# Shaping a two-helix minibinder for a Cotesia apolipoprotein D-like protein

Let's begin with an arginine. It sits on a loop of our target, the teratocyte apolipoprotein D-like protein from Cotesia, where it offers both a positive charge and a long stem to lean on. Nearby lies a stretch of hydrophobic side chains, and our 65-residue minibinder lays its first helix across them.

The target sequence: MNSFIVIFGIIVAAYGEDHSSALRDGPCPDIKNALSIDIAKFSGNWYGAKENSLDILGRVNCSLLTLQRHGADQWAVLYSGISRKTNERLSVTATAKIVDQKTTIVNYNTNSSVPLVKTYWVMSTDYIHKAIVVSCEQIRSQHQLQIWSNKRRPKDCLSDDDEEDLASAMKSLGINEIMTPINQTGCVYY

The starting binder: SKKAQAIAMLIFVLMMIAQDLEYKAMAIANSGEDSEEVEEIDERIEKLLKIADELEDKLEELANQ

Backbone model:
Amino acid sequence: MNSFIVIFGIIVAAYGEDHSSALRDGPCPDIKNALSIDIAKFSGNWYGAKENSLDILGRVNCSLLTLQRHGADQWAVLYSGISRKTNERLSVTATAKIVDQKTTIVNYNTNSSVPLVKTYWVMSTDYIHKAIVVSCEQIRSQHQLQIWSNKRRPKDCLSDDDEEDLASAMKSLGINEIMTPINQTGCVYY
Amino acid sequence: SKKAQAIAMLIFVLMMIAQDLEYKAMAIANSGEDSEEVEEIDERIEKLLKIADELEDKLEELANQ
């Protein structure tokens, strides 16, 4: 039996929704326009507003990213929300380090010997309302692409500014991703 | 409960790791490589999914208490 077929079946059945693969052909987008981030100003809470992928990272309602400054180039990270699979509250900790003033490397605490490391760039932010964040990993001739719109306030209202920032970021990256709202209704944040 | 939340976190992390490994294996296979690396990745994914299944059973037990 082909292991990929079995694994896809298990993951799809476990989450039970239409999946948009994050896997794309060709090289990662050029991130030359990524911002140099003011760590102090970017710290604090960011609520998920939209995402391009329905993978496991996109399967969390009430998503909240809390960045607590830890030194000159680091954050202690808390990622929390409500799992759509289990309906349980989850909290995942990580350490984030900014490299070359643009690239954020996040090492998630897995409580295991298996590493989970992700790389992020901020494409747009005004620090006080909104941010557009991208993650990309090159894998042979393909790449895993993720993009988020995040907000300082958890309201579920979409604004024209959010759409303009998202469109501009995608244009700058040369991509055209379908974005899906993240549910922030009826949430309790701790 | 705190126990249920801790188990849900573990399931989430294991599935994140498994999904990343799945994308890696897919990209290697799509490149036309028939490599021992794909087989090793598949074995790792299977172990993670088995653990996740056991944790899901534990969540169900807690819900019935």

Every structure and binding effect here is a model's prediction, and none is an experimental measurement. Each trial mutates the working design, meaning the best binder so far, and is judged against it.

## Trial 1: p.Asp20Leu, p.Glu22Ile, p.Asn30Ser, p.Val38Pro

In helix 1, Asp20 forms a salt bridge with target Lys118, Glu22 hydrogen-bonds to the backbone of target Phe8, and Asn30 to target Gln142. Val38, in helix 2, grazes target Phe4.

Computed binding falls sharply, and no reliable pose emerges. Removing polar partners and putting proline in a helix could both hurt.

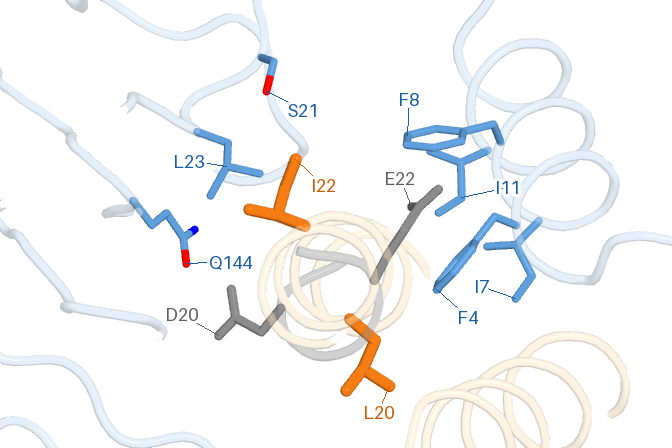
Here p.Glu22Ile and p.Asp20Leu are overlaid on the earlier pose, old side chains gray and new ones orange, with target residues including Phe8 and Gln144 in blue. Only one of the repeated predictions is pictured each time, with dashes for its possible hydrogen bonds; the text goes by what most predictions agree on, which may be fewer bonds.

## Trial 2: p.Gln5Tyr, p.Phe12Trp

Gln5 rests on target Arg89, while Phe12 nestles among target Ile56, Leu57, Val60, Tyr79, Leu90 and Val92.

This is a much poorer predicted binder, with no trustworthy placement. Tryptophan may be too large for that hydrophobic cluster, though Tyr5 could also be responsible.

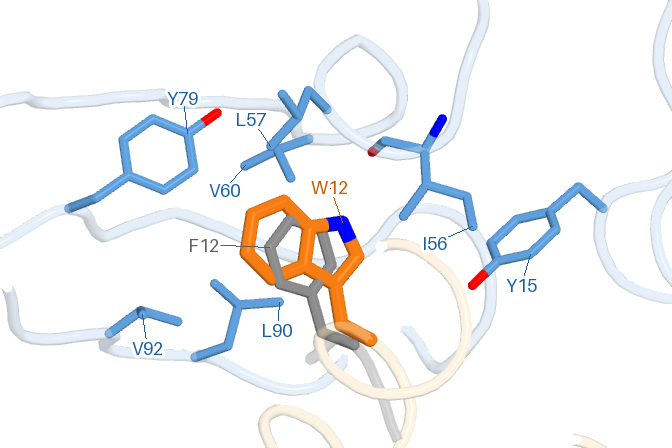
The p.Phe12Trp mutation is overlaid near target Ile56, Tyr79 and Leu90.

## Trial 3: p.Leu10Val, p.Glu56Gly

Leu10 brushes target Asn111, and Glu56, in helix 2, pairs with target Lys85.

Computed binding drops steeply, leaving the pose uncertain. Glycine cannot make that salt bridge, and both replacements favor helices less, which may weaken the fold.

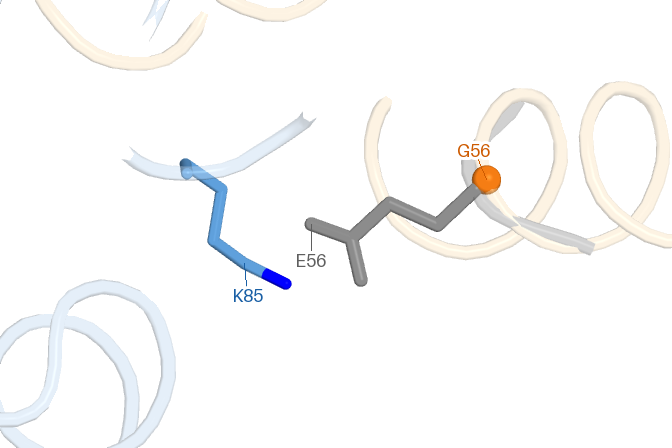
An overlay shows p.Glu56Gly with target Lys85.

## Trial 4: p.Gln5Met, p.Ile28Arg, p.Glu33Lys, p.Asp42Asn

Ile28 and the loop residue Glu33 both meet our opening arginine, target Arg140, with Glu33 forming a salt bridge. Gln5 touches target Arg89, and Asp42 target Ser3.

The variant is a far poorer predicted binder and lacks a dependable pose. New positive charges beside Arg140 plausibly repel it.

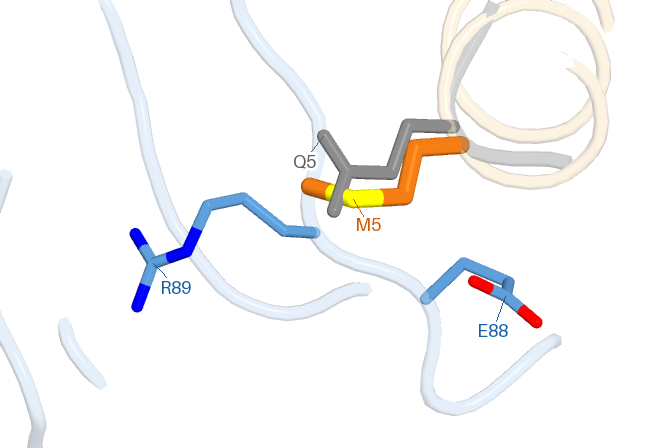
We see p.Gln5Met overlaid near target Glu88 and Arg89.

## Trial 5: p.Asp20Glu, p.Ala27Phe

Asp20 engages target Lys118 and Gln144, and little Ala27 sits against target Ile139.

Computed binding goes down a long way, and the model cannot place the binder with confidence. The charge is preserved, so a longer acid or a crowding ring may be the trouble.

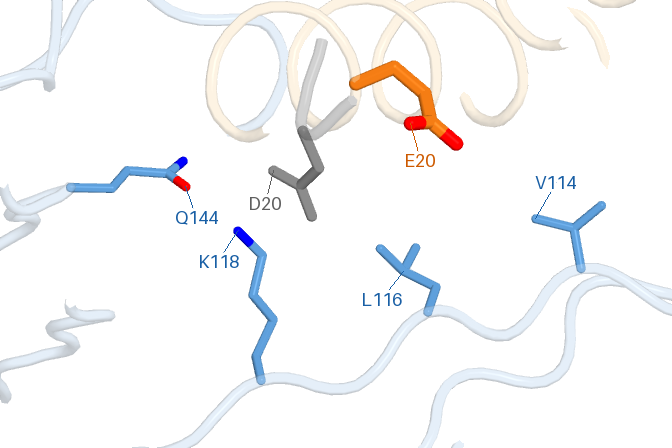
The overlay places p.Asp20Glu near target Lys118 and Gln144.

## Trial 6: p.Glu22Ile, p.Ala25Gly, p.Asn30Glu, p.Glu33Phe

Glu22 and Ala25 lie against the target's N-terminal segment, at Phe8 and Phe4. Asn30 bonds to target Gln142, and Glu33 pairs with target Arg140.

We get a much poorer predicted binder, without a credible pose. Lost polar contacts and a helix loosened by glycine are both candidates.

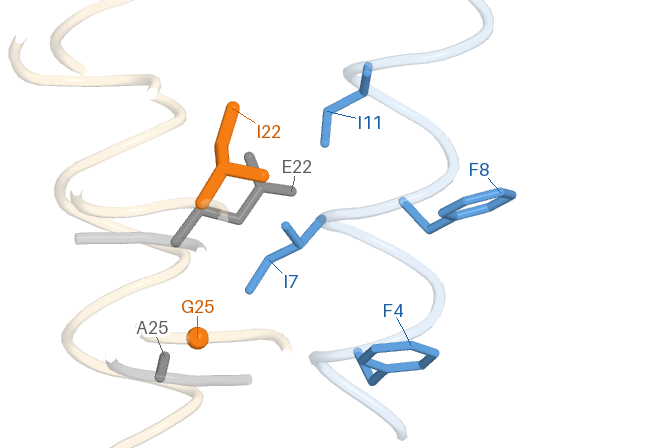
Mutations p.Glu22Ile and p.Ala25Gly appear with target Phe4, Ile7, Phe8 and Ile11.

## Trial 7: p.Tyr23Asn, p.Ala29Tyr

Binder Tyr23 lies against target Ala22, Leu23 and Gln144, and Ala29 meets target Phe4.

Computed binding goes down. Asn23 gains a hydrogen bond to Gln144 but loses Ala22, while Tyr29 keeps Phe4. Binder Phe12 and Met16 also let go of target Leu57, so the new bond apparently cannot repay the lost packing.

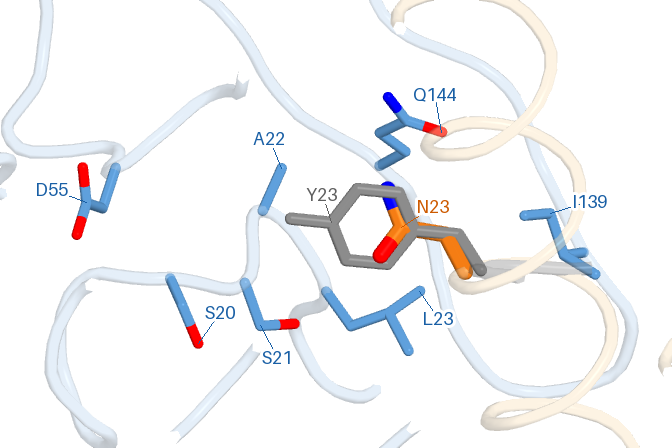
This view shows p.Tyr23Asn with target Ala22, Leu23 and Gln144.

## Trial 8: p.Ala4Arg, p.Glu22Pro, p.Ala25Leu, p.Glu33Gln

Ala4 skims target Glu88, Glu22 and Ala25 contact target Phe8 and Phe4, and Glu33 pairs with target Arg140.

Computed binding plunges, and the pose is unresolved. A mid-helix proline is a natural suspect, although neutralizing Glu33 may matter too.

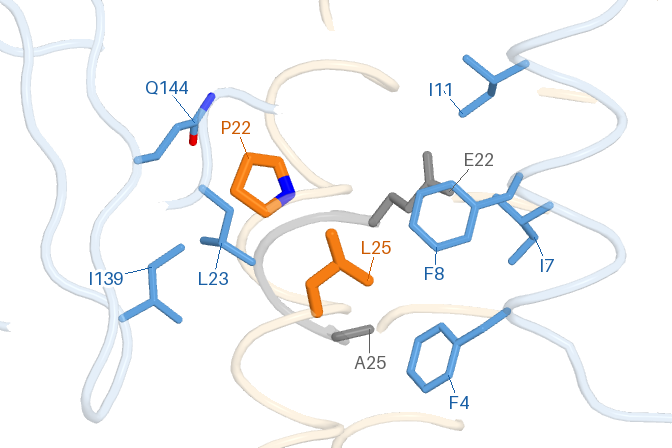
Both p.Glu22Pro and p.Ala25Leu are overlaid near target Phe4 and Phe8.

## Trial 9: p.Glu22Lys, p.Glu37Arg

Glu22 bonds to the backbone of target Phe8, while Glu37, in helix 2, forms another salt bridge with target Arg140.

The result is a far poorer predicted binder whose position is uncertain. Arg37 probably turns attraction into repulsion, but the charge reversal at 22 cannot be excluded.

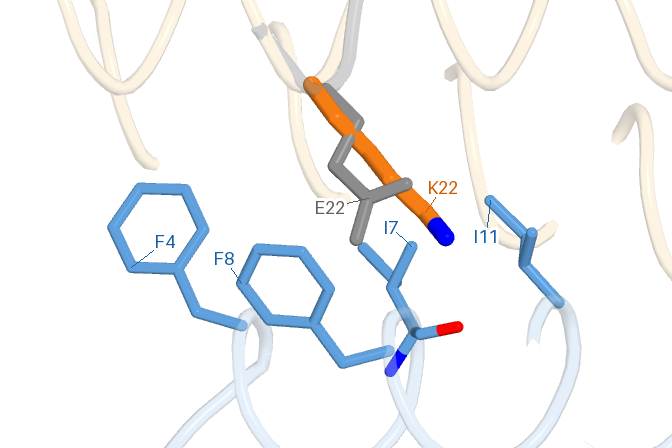
An overlay sets p.Glu22Lys beside target Ile7, Phe8 and Ile11.

## Trial 10: p.Ala8Tyr, p.Asp20Glu, p.Ala27Met, p.Glu37Gln

Ala8 and Ala27 touch target Glu88 and Ile139. Asp20 and Glu37 pair with target Lys118 and Arg140.

Computed binding declines heavily, with no convincing pose. Bulk in place of the alanines may hold the helix away, and glutamine cannot supply Glu37's charge.

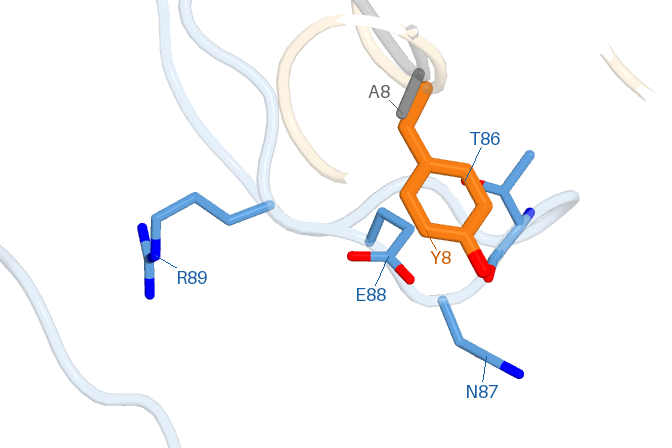
Here p.Ala8Tyr is overlaid near target Glu88 and Arg89.

## Trial 11: p.Glu33Asp, p.Arg44Ser

Glu33 both leans on target Arg140 and pairs with its charge. Arg44, in helix 2, just reaches target Val114.

This variant is a poorer predicted binder. Asp33 keeps the salt bridge but loses the packing, and Ser44 makes no lasting contact. Reach may count alongside charge, or serine may weaken the helix.

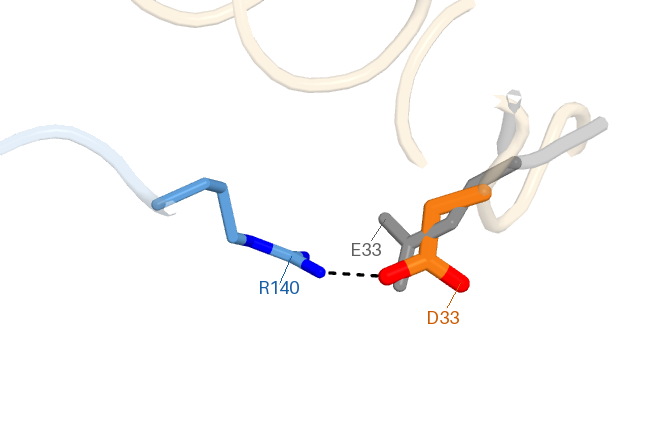
The close-up shows p.Glu33Asp and target Arg140.

## Trial 12: p.Ile17Met, p.Lys24Gln, p.Met26Val, p.Asn30Tyr

These helix 1 residues span much of the site: Ile17 touches target Thr110, Val114 and Leu116, Lys24 target Ile139, and Met26 target Phe8 and Leu23. Asn30 bonds to target Gln142.

Computed binding goes far down, and no firm pose remains. Tyrosine may not fit where asparagine bonds, but these mutations cannot be separated.

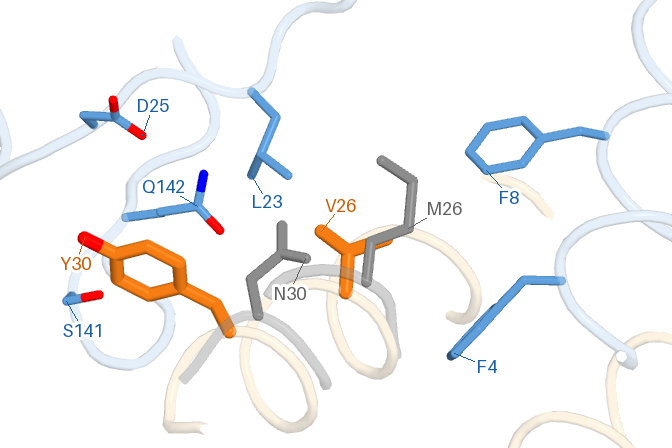
Mutations p.Asn30Tyr and p.Met26Val are overlaid near target Phe8, Leu23 and Gln142.

## Trial 13: p.Asp20Asn, p.Lys24His

Asp20 pairs with target Lys118, and one helical turn along, Lys24 rests on target Ile139.

The design becomes a much poorer predicted binder, with no reliable pose. Leucine, glutamate and asparagine at 20 have now each accompanied large losses. That suggests both aspartate's charge and its length matter, although none is tested alone.

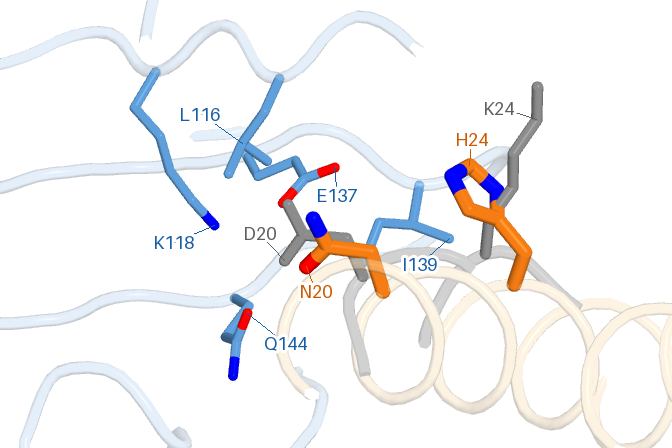
We see p.Asp20Asn and p.Lys24His with target Lys118, Glu137 and Ile139.

## Trial 14: p.Ala29Trp, p.Arg44Phe

Ala29 contacts target Phe4, and Arg44 grazes target Val114.

Computed binding tumbles, and the placement is doubtful. Together with the tyrosine in trial 7, this hints that large rings suit position 29 poorly, though both variants carry a second mutation.

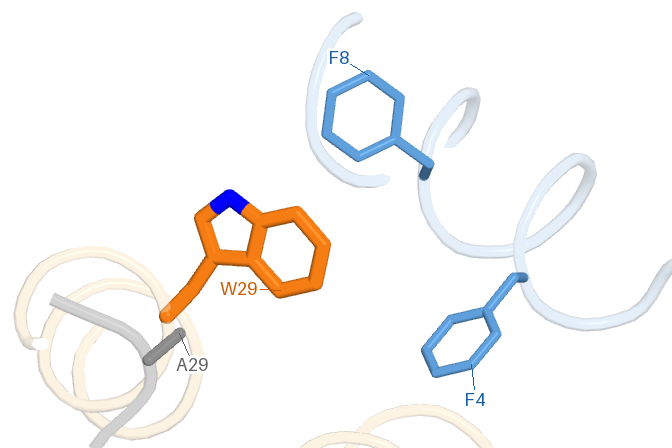
This view shows p.Ala29Trp with target Phe4 and Phe8.

## Trial 15: p.Leu10Arg, p.Met26Gln

Leu10 makes only glancing contact with target Asn111, while Met26 lies against target Phe8 and Leu23.

This is a better predicted binder, and it becomes the working design. Arg10 has no steady partner, and Gln26 keeps Leu23 while trading Phe8 for Phe4. Binder Val13 and Ile17 lose some packing, so the contacts do not explain the gain.

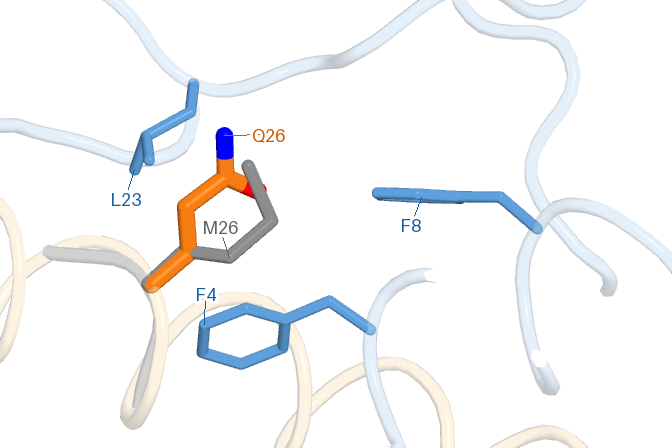
The p.Met26Gln mutation appears with target Phe4, Phe8 and Leu23.

## Trial 16: p.Met9Ser, p.Met15Phe, p.Lys24Glu, p.Ala63Lys

Met9 skims the target strand from Leu90 to Val92, Met15 touches target Ile56, and Lys24 target Ile139. Ala63, late in helix 2, has no regular partner.

Computed binding goes up greatly, and all four mutations join the working design. Phe15 spans Ile56, Arg59 and Leu90 on the target, Glu24 forms a salt bridge with Arg140, and Lys63 rests on Glu88. Ser9 remains peripheral. The pose shifts, bringing binder Ala8 and Ile11 onto Leu90. Broader hydrophobic packing and better charge matching probably contribute, but no single mutation can take the credit.

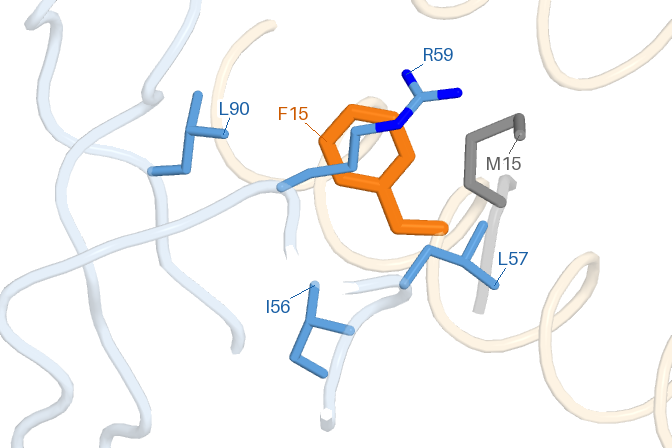
Here p.Met15Phe is shown with target Ile56, Leu57, Arg59 and Leu90.

## Trial 17: p.Leu59Thr, p.Glu60Asp

Toward the end of helix 2, Leu59 and Glu60 rest on target Glu88 and Thr86.

Computed binding goes down. Neither replacement keeps a steady contact, and as the pose shifts, binder Ala8 and Ile11 leave target Leu90. The longer originals may help brace the binder.

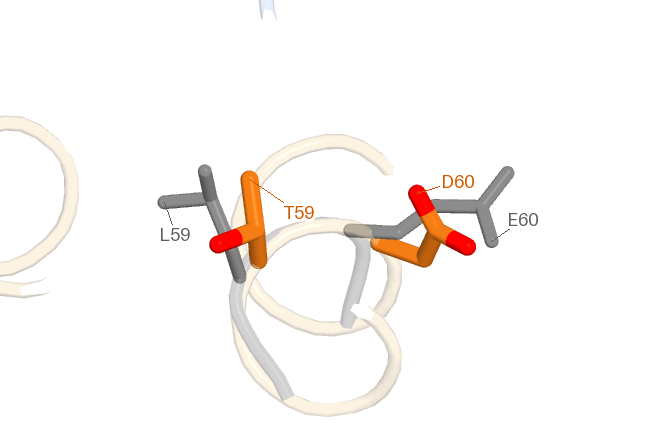
Mutations p.Leu59Thr and p.Glu60Asp are shown with the old binder overlaid on the new pose, and no target residue is close enough to draw.

## Trial 18: p.Ile28Phe, p.Leu49Tyr

Ile28 leans on target Arg140, and Leu49, in helix 2, on target Leu57.

The variant is a poorer predicted binder. Phe28 keeps its partner, but Tyr49 only brushes target Phe8 and Leu57. The pose moves, again taking binder Ala8 and Ile11 off target Leu90, perhaps because the rings fit less snugly.

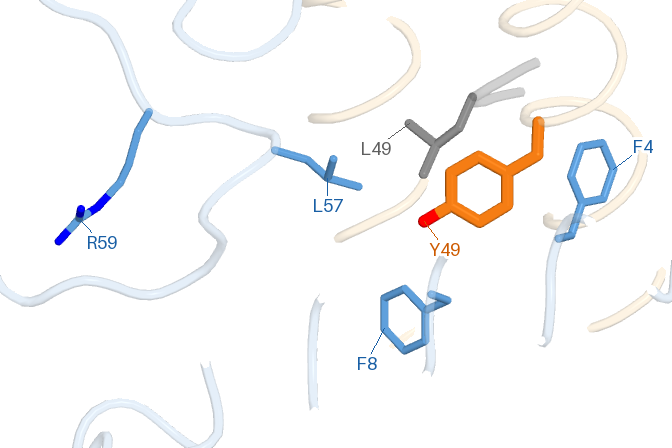
The close-up shows p.Leu49Tyr with target Phe8 and Leu57.

## What this target wants

The best design comes from trial 16 and carries p.Met9Ser, p.Leu10Arg, p.Met15Phe, p.Lys24Glu, p.Met26Gln and p.Ala63Lys. It is a far better predicted binder than the start, with a confidently modelled interface.

Its sequence: SKKAQAIASRIFVLFMIAQDLEYEAQAIANSGEDSEEVEEIDERIEKLLKIADELEDKLEELKNQ

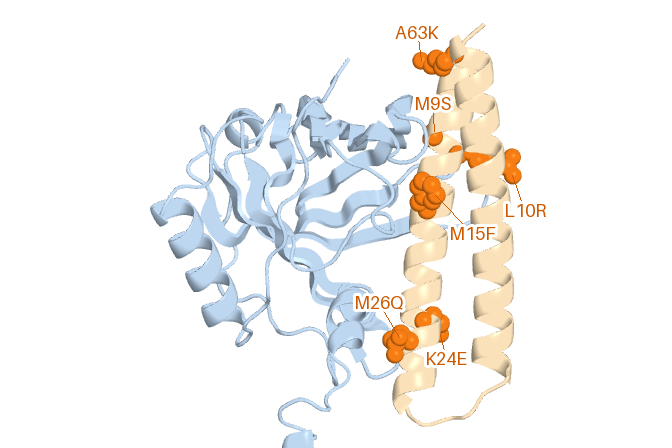
The whole final complex shows the target in pale blue, the binder in pale orange, and side chains that differ from the start as orange spheres.

Because mutations always come in groups, these preferences are inferences. The predictions favor a hydrophobic face on helix 1, with Phe12 and Phe15 against target Ile56 and Leu90, supported by Ala8, Ile11, Val13, Met16 and Ile17. Farther along, they favor aromatic Tyr23 against target Leu23, a small Ala27 against Ile139, and the amides Gln19 and Asn30 bonding to Asp55 and Gln142.

They also favor acids facing the target's bases: Asp20 for Lys118, Glu24 and Glu37 for Arg140, Asp53 for Arg59, and Asp57 for Lys85. Helix 2 adds packing through Leu49, Leu59, Glu60 and Lys63.

The predictions argue against proline or glycine in the helices, bulky replacements for the contacting alanines, tryptophan at 12, shorter side chains at 59 and 60, and positive charge facing the arginine we began with.